# Reshaping a nanobody against a Bacillales post-transcriptional regulator

The target was a post-transcriptional regulator from Bacillales, possibly a single domain of it.

Target sequence: MSEKELMRCIEDLCNIKAEEFRMYGYENVTGEQIWACVSENYRRGWPRLNRLVNDIMSLKANRFMNWLMLSVYKD

Starting nanobody, numbered sequentially rather than by an antibody scheme: QVQLQESGGGLVQAGDSLRLSCAASGRTGFIQGDGWFRQAPGKEREFVAGINKSGGSTHYADFVKGRFTISRDNVKNTVYLQMNSLKPEDTAVYYCAAGYAPGVIYSPDDADYWGQGTQVTVSS

Predicted starting complex, target first:
């Protein structure tokens, strides 16, 4: 998988996850926010593709909302 | 789709200042960080400075020693490198970079997008 294909895959998965959260009533969730949350753990390097996919798709709404609430005060 | 374009390079004398700009088109909210690298003739491309998406975290190579400042304007989608007290050894092509990985882009391998470069030449 090329880097461009990987980036497109990341964007698509994060947008799908954001839509899932919106369907459950968590308004104004974006794929960019999903990626910012998931990728915090990748500071030391990118995971293998299967872990990256699992991390995005298994993200729980309560974990994401807690992260989002805390991130409002980071900067 | 993301395209980076550097500007602001030129020929200056030692002690002078320059401000480099990196304008981004097609920038997505998935980009987590930006950086500046440089490459002198016959040398490897080396890290100069990095900044995260919000601008709250910045990092500099040791040789910078407080002479350079990285900043960003998120309204203009532009990253800047203010270079003060320039020395002949700062002569290089300067490249801006952007990436999806979190944090500062310390290595060329961590950059997902590059500009074409702008020449900075510092005469003694």
């Amino acid at each position: 998988m090329s880097e461009k294909e990987l980036m497109r895959c990341i964007e698509d998965l994060c947008n799908i996850k954001a839509e899932e959260f919106r369907m459950y009533g968590y308004e104004n969730v974006t794929g960019e926010q999903i990626w910012a949350c998931v990728s915090e753990n990748y500071r030391r390097g990118w995971p293998r593709l299967n872990r990256l996919v699992n991390d995005i798709m298994s993200l729980k709404a309560n974990r994401f909302m807690n992260w989002l609430m805390l991130s409002v005060y980071k900067d | 789709q993301v395209q980076l374009q550097e500007s602001g390079g030129g020929l200056v004398q030692a002690g002078d200042s320059l401000r480099l700009s990196c304008a981004a088109s097609g920038r997505t909210g998935f980009i987590q960080g930006d950086g500046w690298f440089r490459q002198a003739p016959g040398k490897e491309r080396e890290f100069v400075a990095g900044i995260n998406k919000s601008g709250g975290s910045t990092h500099y190579a040791d040789f910078v020693k407080g002479r350079f400042t990285i900043s960003r304007d998120n309204v203009k989608n532009t990253v800047y490198l203010q270079m003060n007290s320039l020395k002949p050894e700062d002569t290089a092509v300067y490249y801006c970079a952007a990436g999806y990985a979190p944090g500062v882009i310390y290595s060329p391998d961590d950059a997902d997008y590059w500009g074409q470069g702008t020449q900075v030449t510092v005469s003694s």

All structures and outcomes here come from computed predictions, not from measurements.

## CDR1 and CDR3 around target W35

The first mutant, F30→R in the binder's CDR1 loop, was expected to reduce affinity sharply. F30 had rested against the target's helical residues E11, C14, G31, E32 and W35, and with arginine the nanobody could no longer be placed reliably. The two nearby glutamates might seem to invite a positive charge, but the site apparently favored a flat, nonpolar ring.

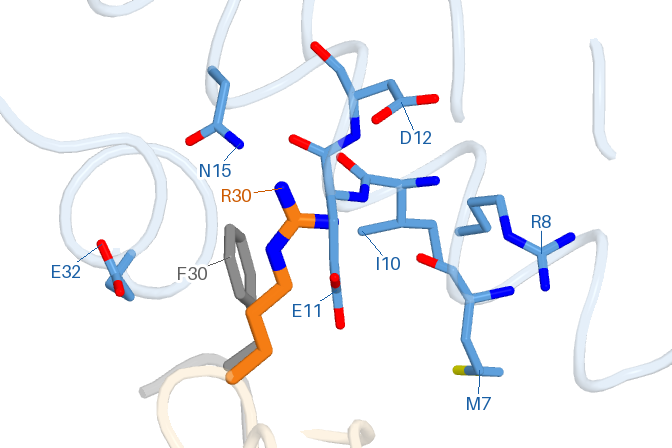
F30→R is overlaid on the earlier pose, with the old side chain gray, the new one orange and target residues, including E11, N15 and E32, blue. Dashes in these pictures mark polar contacts in a single prediction; some don't hold up in repeat predictions, and the text doesn't count them.

In the binder's CDR3, Y100→L brought a predicted loss. The tyrosine had packed against target M7, E11, W35 and W46, hydrogen bonding to E11 and, through its backbone, to W35. The mutant's binding mode was uncertain, but leucine probably filled less of this broad, largely hydrophobic site.

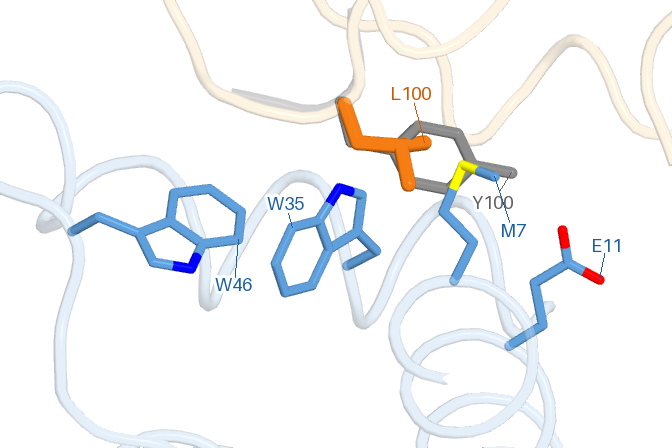
Y100→L is shown with target M7, E11, W35 and W46.

With Y100→N, predicted affinity was far lower than for the starting design, and no dependable complex emerged. Asparagine can form hydrogen bonds, but a short polar amide is likely a poor match for a methionine and two tryptophans.

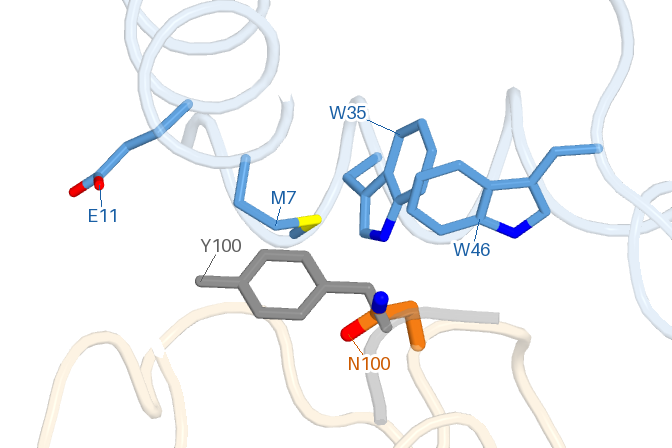
Target M7, E11, W35 and W46 surround the Y100→N substitution.

Y100→G was predicted to be strongly deleterious. It removed the side chain altogether and left the docking unresolved. Glycine could in principle still make the backbone hydrogen bond to target W35, so lost packing and a more flexible loop were the likelier causes.

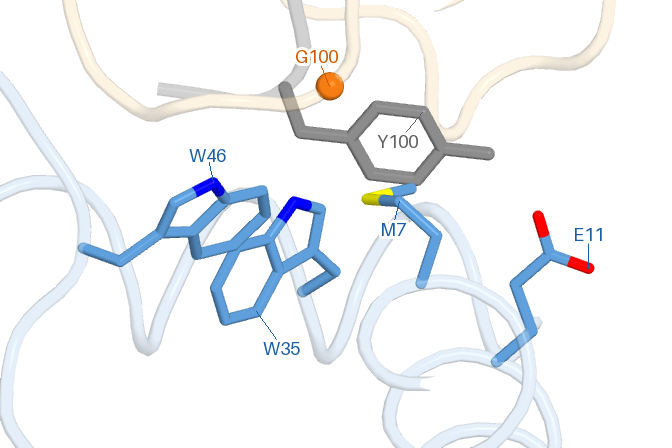
Y100→G appears beside target M7, E11, W35 and W46.

The combination T28→Y + Q32→W + Y100→V + A101→K gave a large predicted loss. In the starting binder, T28 had only grazed target E11, while Q32 lay against target W35 and A101 against target W46. The mutant had no reliable placement. Replacing Y100 with a small branched residue was a plausible cause, though its effect could not be separated from the others.

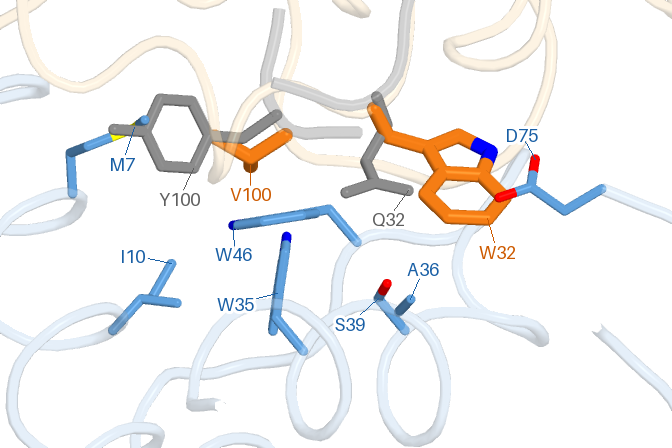
Y100→V and Q32→W are drawn with target residues including M7, W35, A36 and W46.

Predicted affinity also fell steeply for F30→T + Q32→M + Y100→L + D112→L. Binder D112, in CDR3, had touched target M7 and sat near the like-charged E3. Any relief from removing that charge was presumably outweighed by the loss of both aromatic rings, but the modelled complex was too uncertain to tell.

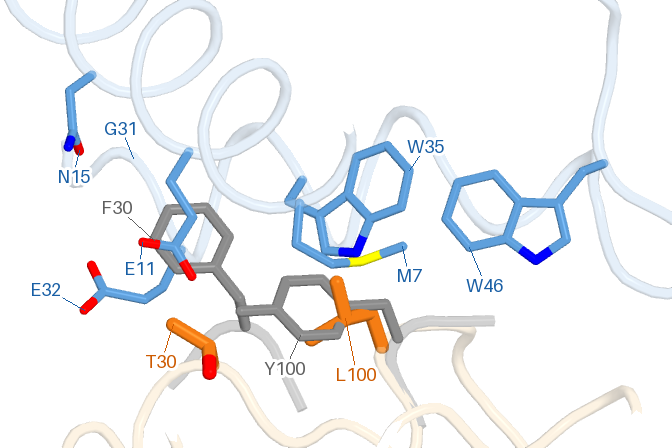
Y100→L and F30→T are laid onto the earlier pose, near target M7, E11, E32, W35 and W46.

T28→F + Y100→M + P102→Q + D112→K was predicted to be neutral. Binder M100 lost the tyrosine's contacts with target E11 but kept the packing on M7, W35 and W46 and the backbone bond to W35. Binder P102 had lain against target S39, Y42 and R43, whereas Q102 touched S39 and E40 and hydrogen bonded to the backbone of A36. Binder K112 formed a salt bridge with target E3 and leaned on M7 and W46, while binder F28 found no lasting contact.

Elsewhere, binder R27 gained a salt bridge to target E11, and binder A101 reached target Y42. Gains and losses may have cancelled, and in this context position 100 managed without a ring. The starting nanobody remained the best design so far.

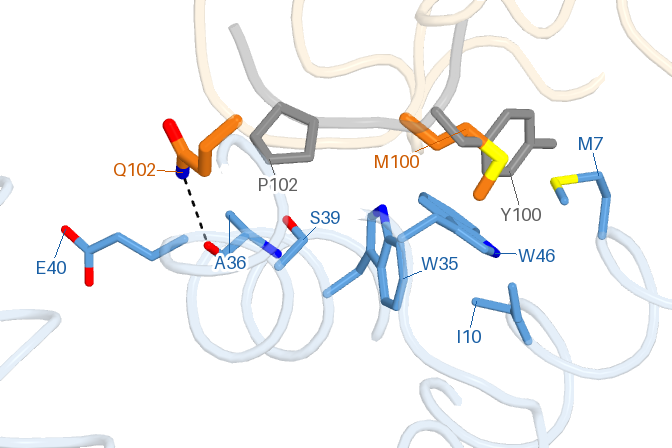
Y100→M and P102→Q are shown among target M7, W35, A36, S39, E40 and W46.

## CDR3 and the target loop from Y42 to W46

The single substitution A101→L was expected to enhance affinity greatly. Alanine had touched only target W46, whereas leucine spanned Y42, G45 and W46. Its larger nonpolar side chain probably covered aromatic surface that a methyl group left exposed. A salt bridge between binder R27 and target E11 also appeared. This mutant became the best design so far and the base for further substitutions.

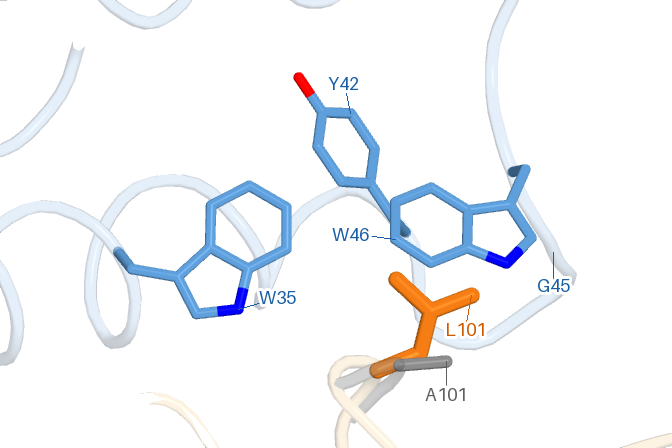
A101→L is shown with target W35, Y42, G45 and W46.

From there, L101→Q produced a large predicted loss. Glutamine retained the contact with target W46 but gave up Y42 and G45. Since it is at least as long as leucine, the loop seemed to reward hydrophobic character and shape more than reach alone.

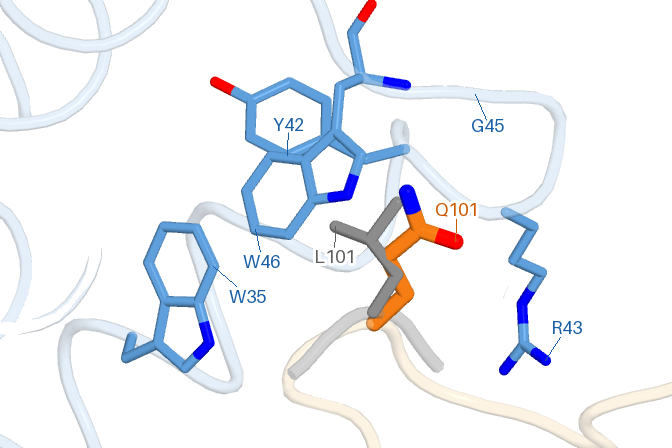
L101→Q appears with target W35, Y42, R43, G45 and W46.

F30→G + Y100→R + L101→F + D112→N was predicted to be very harmful, and its position on the target was poorly defined. It stripped away the binder's ring at 30 and put a charge at 100, where tyrosine had met the target's tryptophans. Those changes could have masked any effect of F101 or N112. The A101→L design stayed in place.

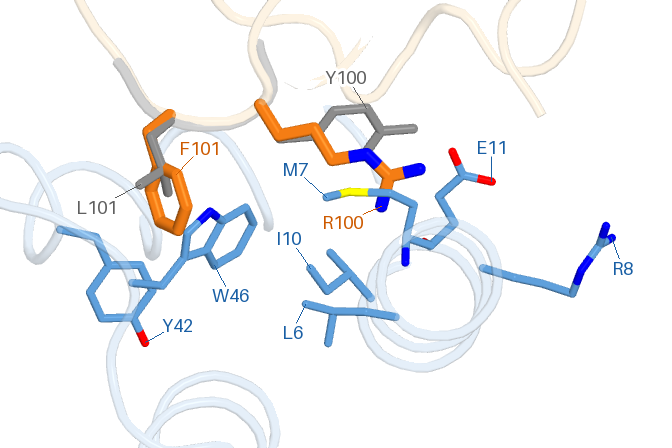
L101→F and Y100→R are superimposed on the earlier pose, with target residues including M7, E11, Y42 and W46.

## The target helices, from E3 to W35

D112→G yielded a predicted gain. The binder's aspartate had packed on target M7 at the price of sitting close to the negative E3, while glycine only brushed E3, K4 and M7. Relief of charge repulsion was a reasonable explanation. The salt bridge from binder R27 to target E11 disappeared, suggesting that it was dispensable. G112 joined L101 in the best design so far.

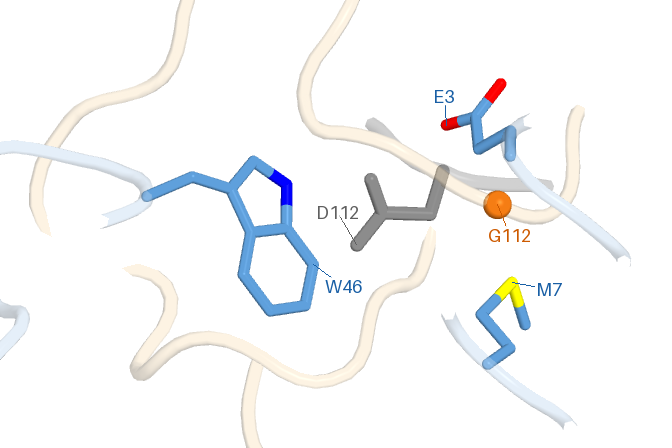
D112→G is drawn next to target E3, M7 and W46.

For F30→V + Q32→Y + A111→K + G112→R, predicted affinity was much lower. Binder Q32 had been lying against target W35 and A36, and binder A111 and G112 had skimmed target E3. Positive charges might have complemented that glutamate, but there was no trustworthy arrangement in which to check. The loss of F30 was again a suspect.

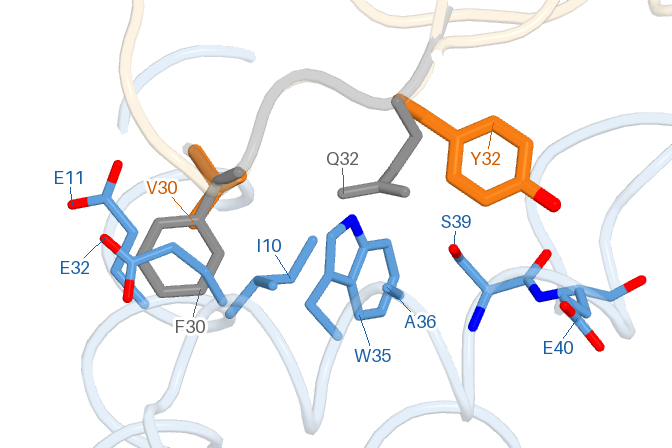
F30→V and Q32→Y are placed on the earlier pose, near target E11, E32, W35 and A36.

On its own, F30→I was predicted to be highly deleterious. The phenylalanine's packing across target E11, C14, G31, E32 and W35 gave way to an uncertain binding mode. Isoleucine is also strongly hydrophobic, so the site appeared to depend on the size or flat shape of the ring as well.

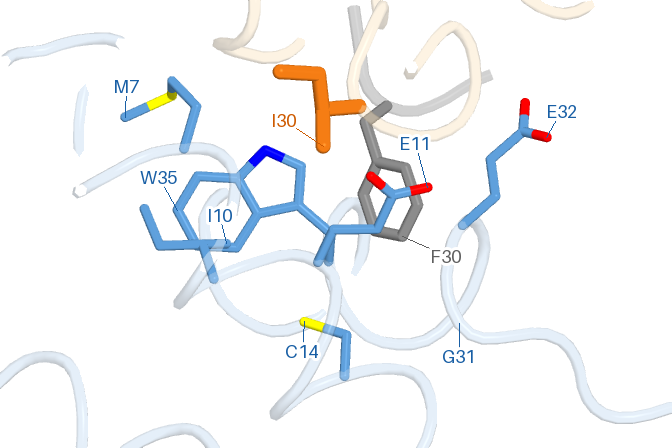
F30→I is shown among target residues including E11, C14, G31, E32 and W35.

A large predicted loss followed G29→Y + F30→S + L101→Y + P102→L. Binder G29 had made only glancing contact with target E32, and P102 had rested on target S39. The mutant, which could not be docked with confidence, also replaced both F30 and L101. Each had been sensitive to substitution alone, so no single change could be blamed.

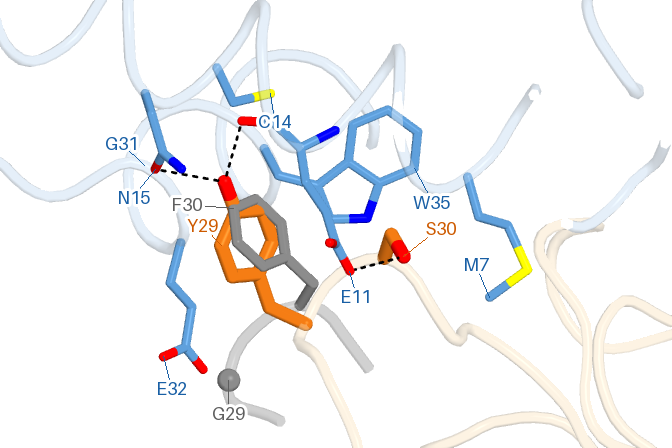
F30→S and G29→Y appear with target residues including E11, C14, E32 and W35.

At the end of CDR3, Y113→I was expected to reduce affinity. Both side chains packed against target M7, so the contacts did not explain the difference. The best design so far kept its tyrosine.

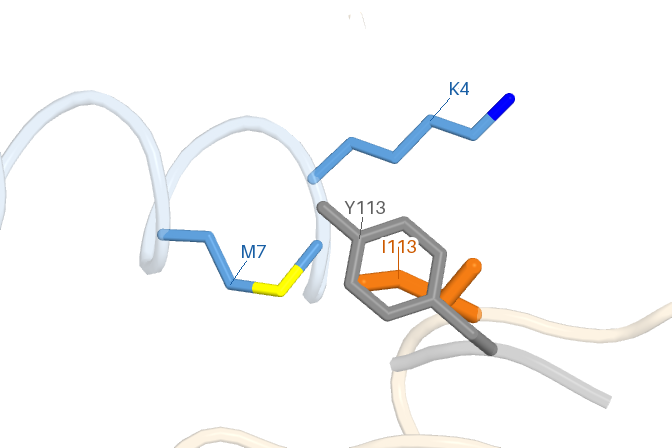
Y113→I is shown beside target K4 and M7.

## The tryptophan patch and its rim

Q32→R + Y100→F + V104→P + I105→R was predicted to be beneficial. Binder F100 preserved the tyrosine's packing on target M7, I10, E11, W35 and W46, along with the backbone bond to W35. It lost the side-chain hydrogen bond to E11, which this design apparently did not need.

Binder R32 lay on target W35 and A36 as glutamine had. Farther along CDR3, position 104 still made no stable contact, and 105 still only grazed target R43. The contacts did not reveal the source of the gain, and no one substitution could take the credit. All four were carried into the best design so far.

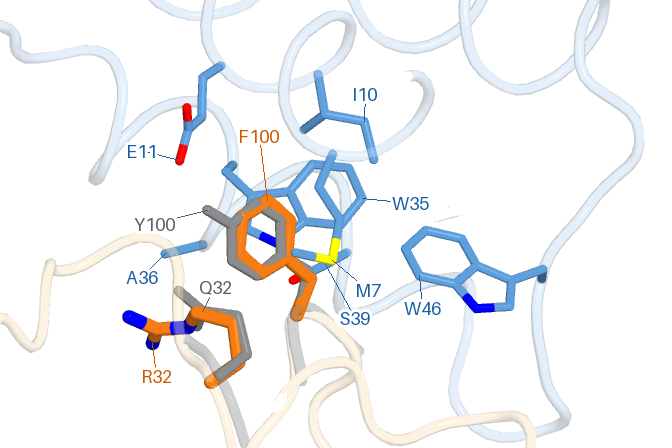
Y100→F and Q32→R are drawn with target residues including M7, I10, E11, W35, A36 and W46.

Against that design, T28→N + F30→R + R32→S + Y113→L had far lower predicted affinity and no well-defined complex. Binder T28 had been marginal, near target E32, but R32 and Y113 had both supplied packing. F30 had by now added a backbone hydrogen bond to target W35 to its ring contacts. The result echoed F30→R alone, although the other substitutions may have contributed.

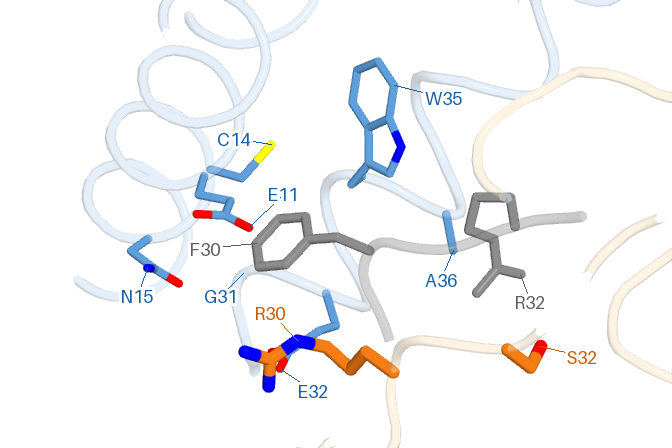
F30→R and R32→S are overlaid on the earlier pose, with target residues including E11, C14, E32, W35 and A36.

D110→N, in the binder's CDR3, was predicted to be harmful. Aspartate had hardly touched target G45 and W46, while asparagine packed against W46, so the contacts offered no clear reason for the loss. D110 was retained.

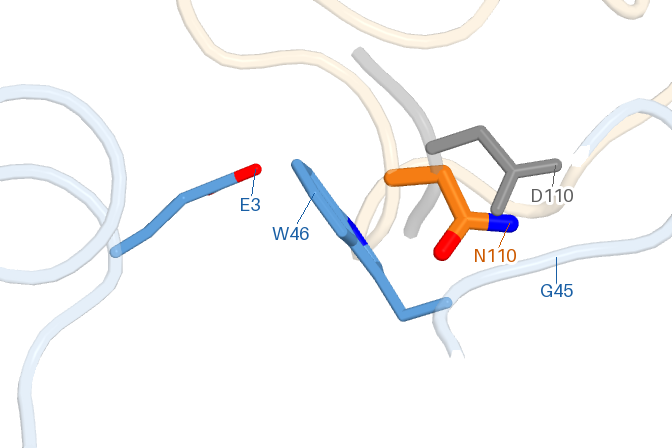
D110→N is shown with target E3, G45 and W46.

## The interface as a whole

The best design overall carried Q32→R + Y100→F + A101→L + V104→P + I105→R + D112→G. Its predicted affinity was far higher than that of the starting nanobody, and its interface was modelled with confidence.

Final sequence: QVQLQESGGGLVQAGDSLRLSCAASGRTGFIRGDGWFRQAPGKEREFVAGINKSGGSTHYADFVKGRFTISRDNVKNTVYLQMNSLKPEDTAVYYCAAGFLPGPRYSPDDAGYWGQGTQVTVSS

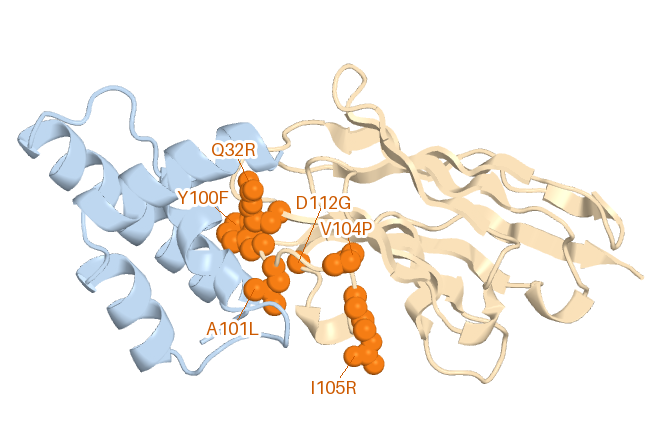
The final complex shows the target in pale blue and the binder in pale orange, with side chains that differ from the start as orange spheres.

The predictions favored a binder with three hydrophobic anchors around target W35 and W46. Position 30 did best with phenylalanine, set against target E11, C14, G31, E32 and W35. Position 100 suited a large, mostly nonpolar side chain across target M7, W35 and W46: tyrosine or phenylalanine, with methionine tolerated in one combination. Position 101 favored leucine against target Y42, G45 and W46. Supporting contacts ran from binder R32 to target W35 and A36, from P102 to target S39, Y42 and R43, from Y113 to target M7, and from S54 in CDR2, which hydrogen bonded to target D75.

The predictions argued against replacing F30, even with hydrophobic isoleucine, and against small side chains at 100, alanine or glutamine at 101, and isoleucine at 113. They preferred glycine to a negative charge at binder position 112, beside target E3. That preference did not extend to every acidic residue in CDR3, since aspartate was favored over asparagine at 110.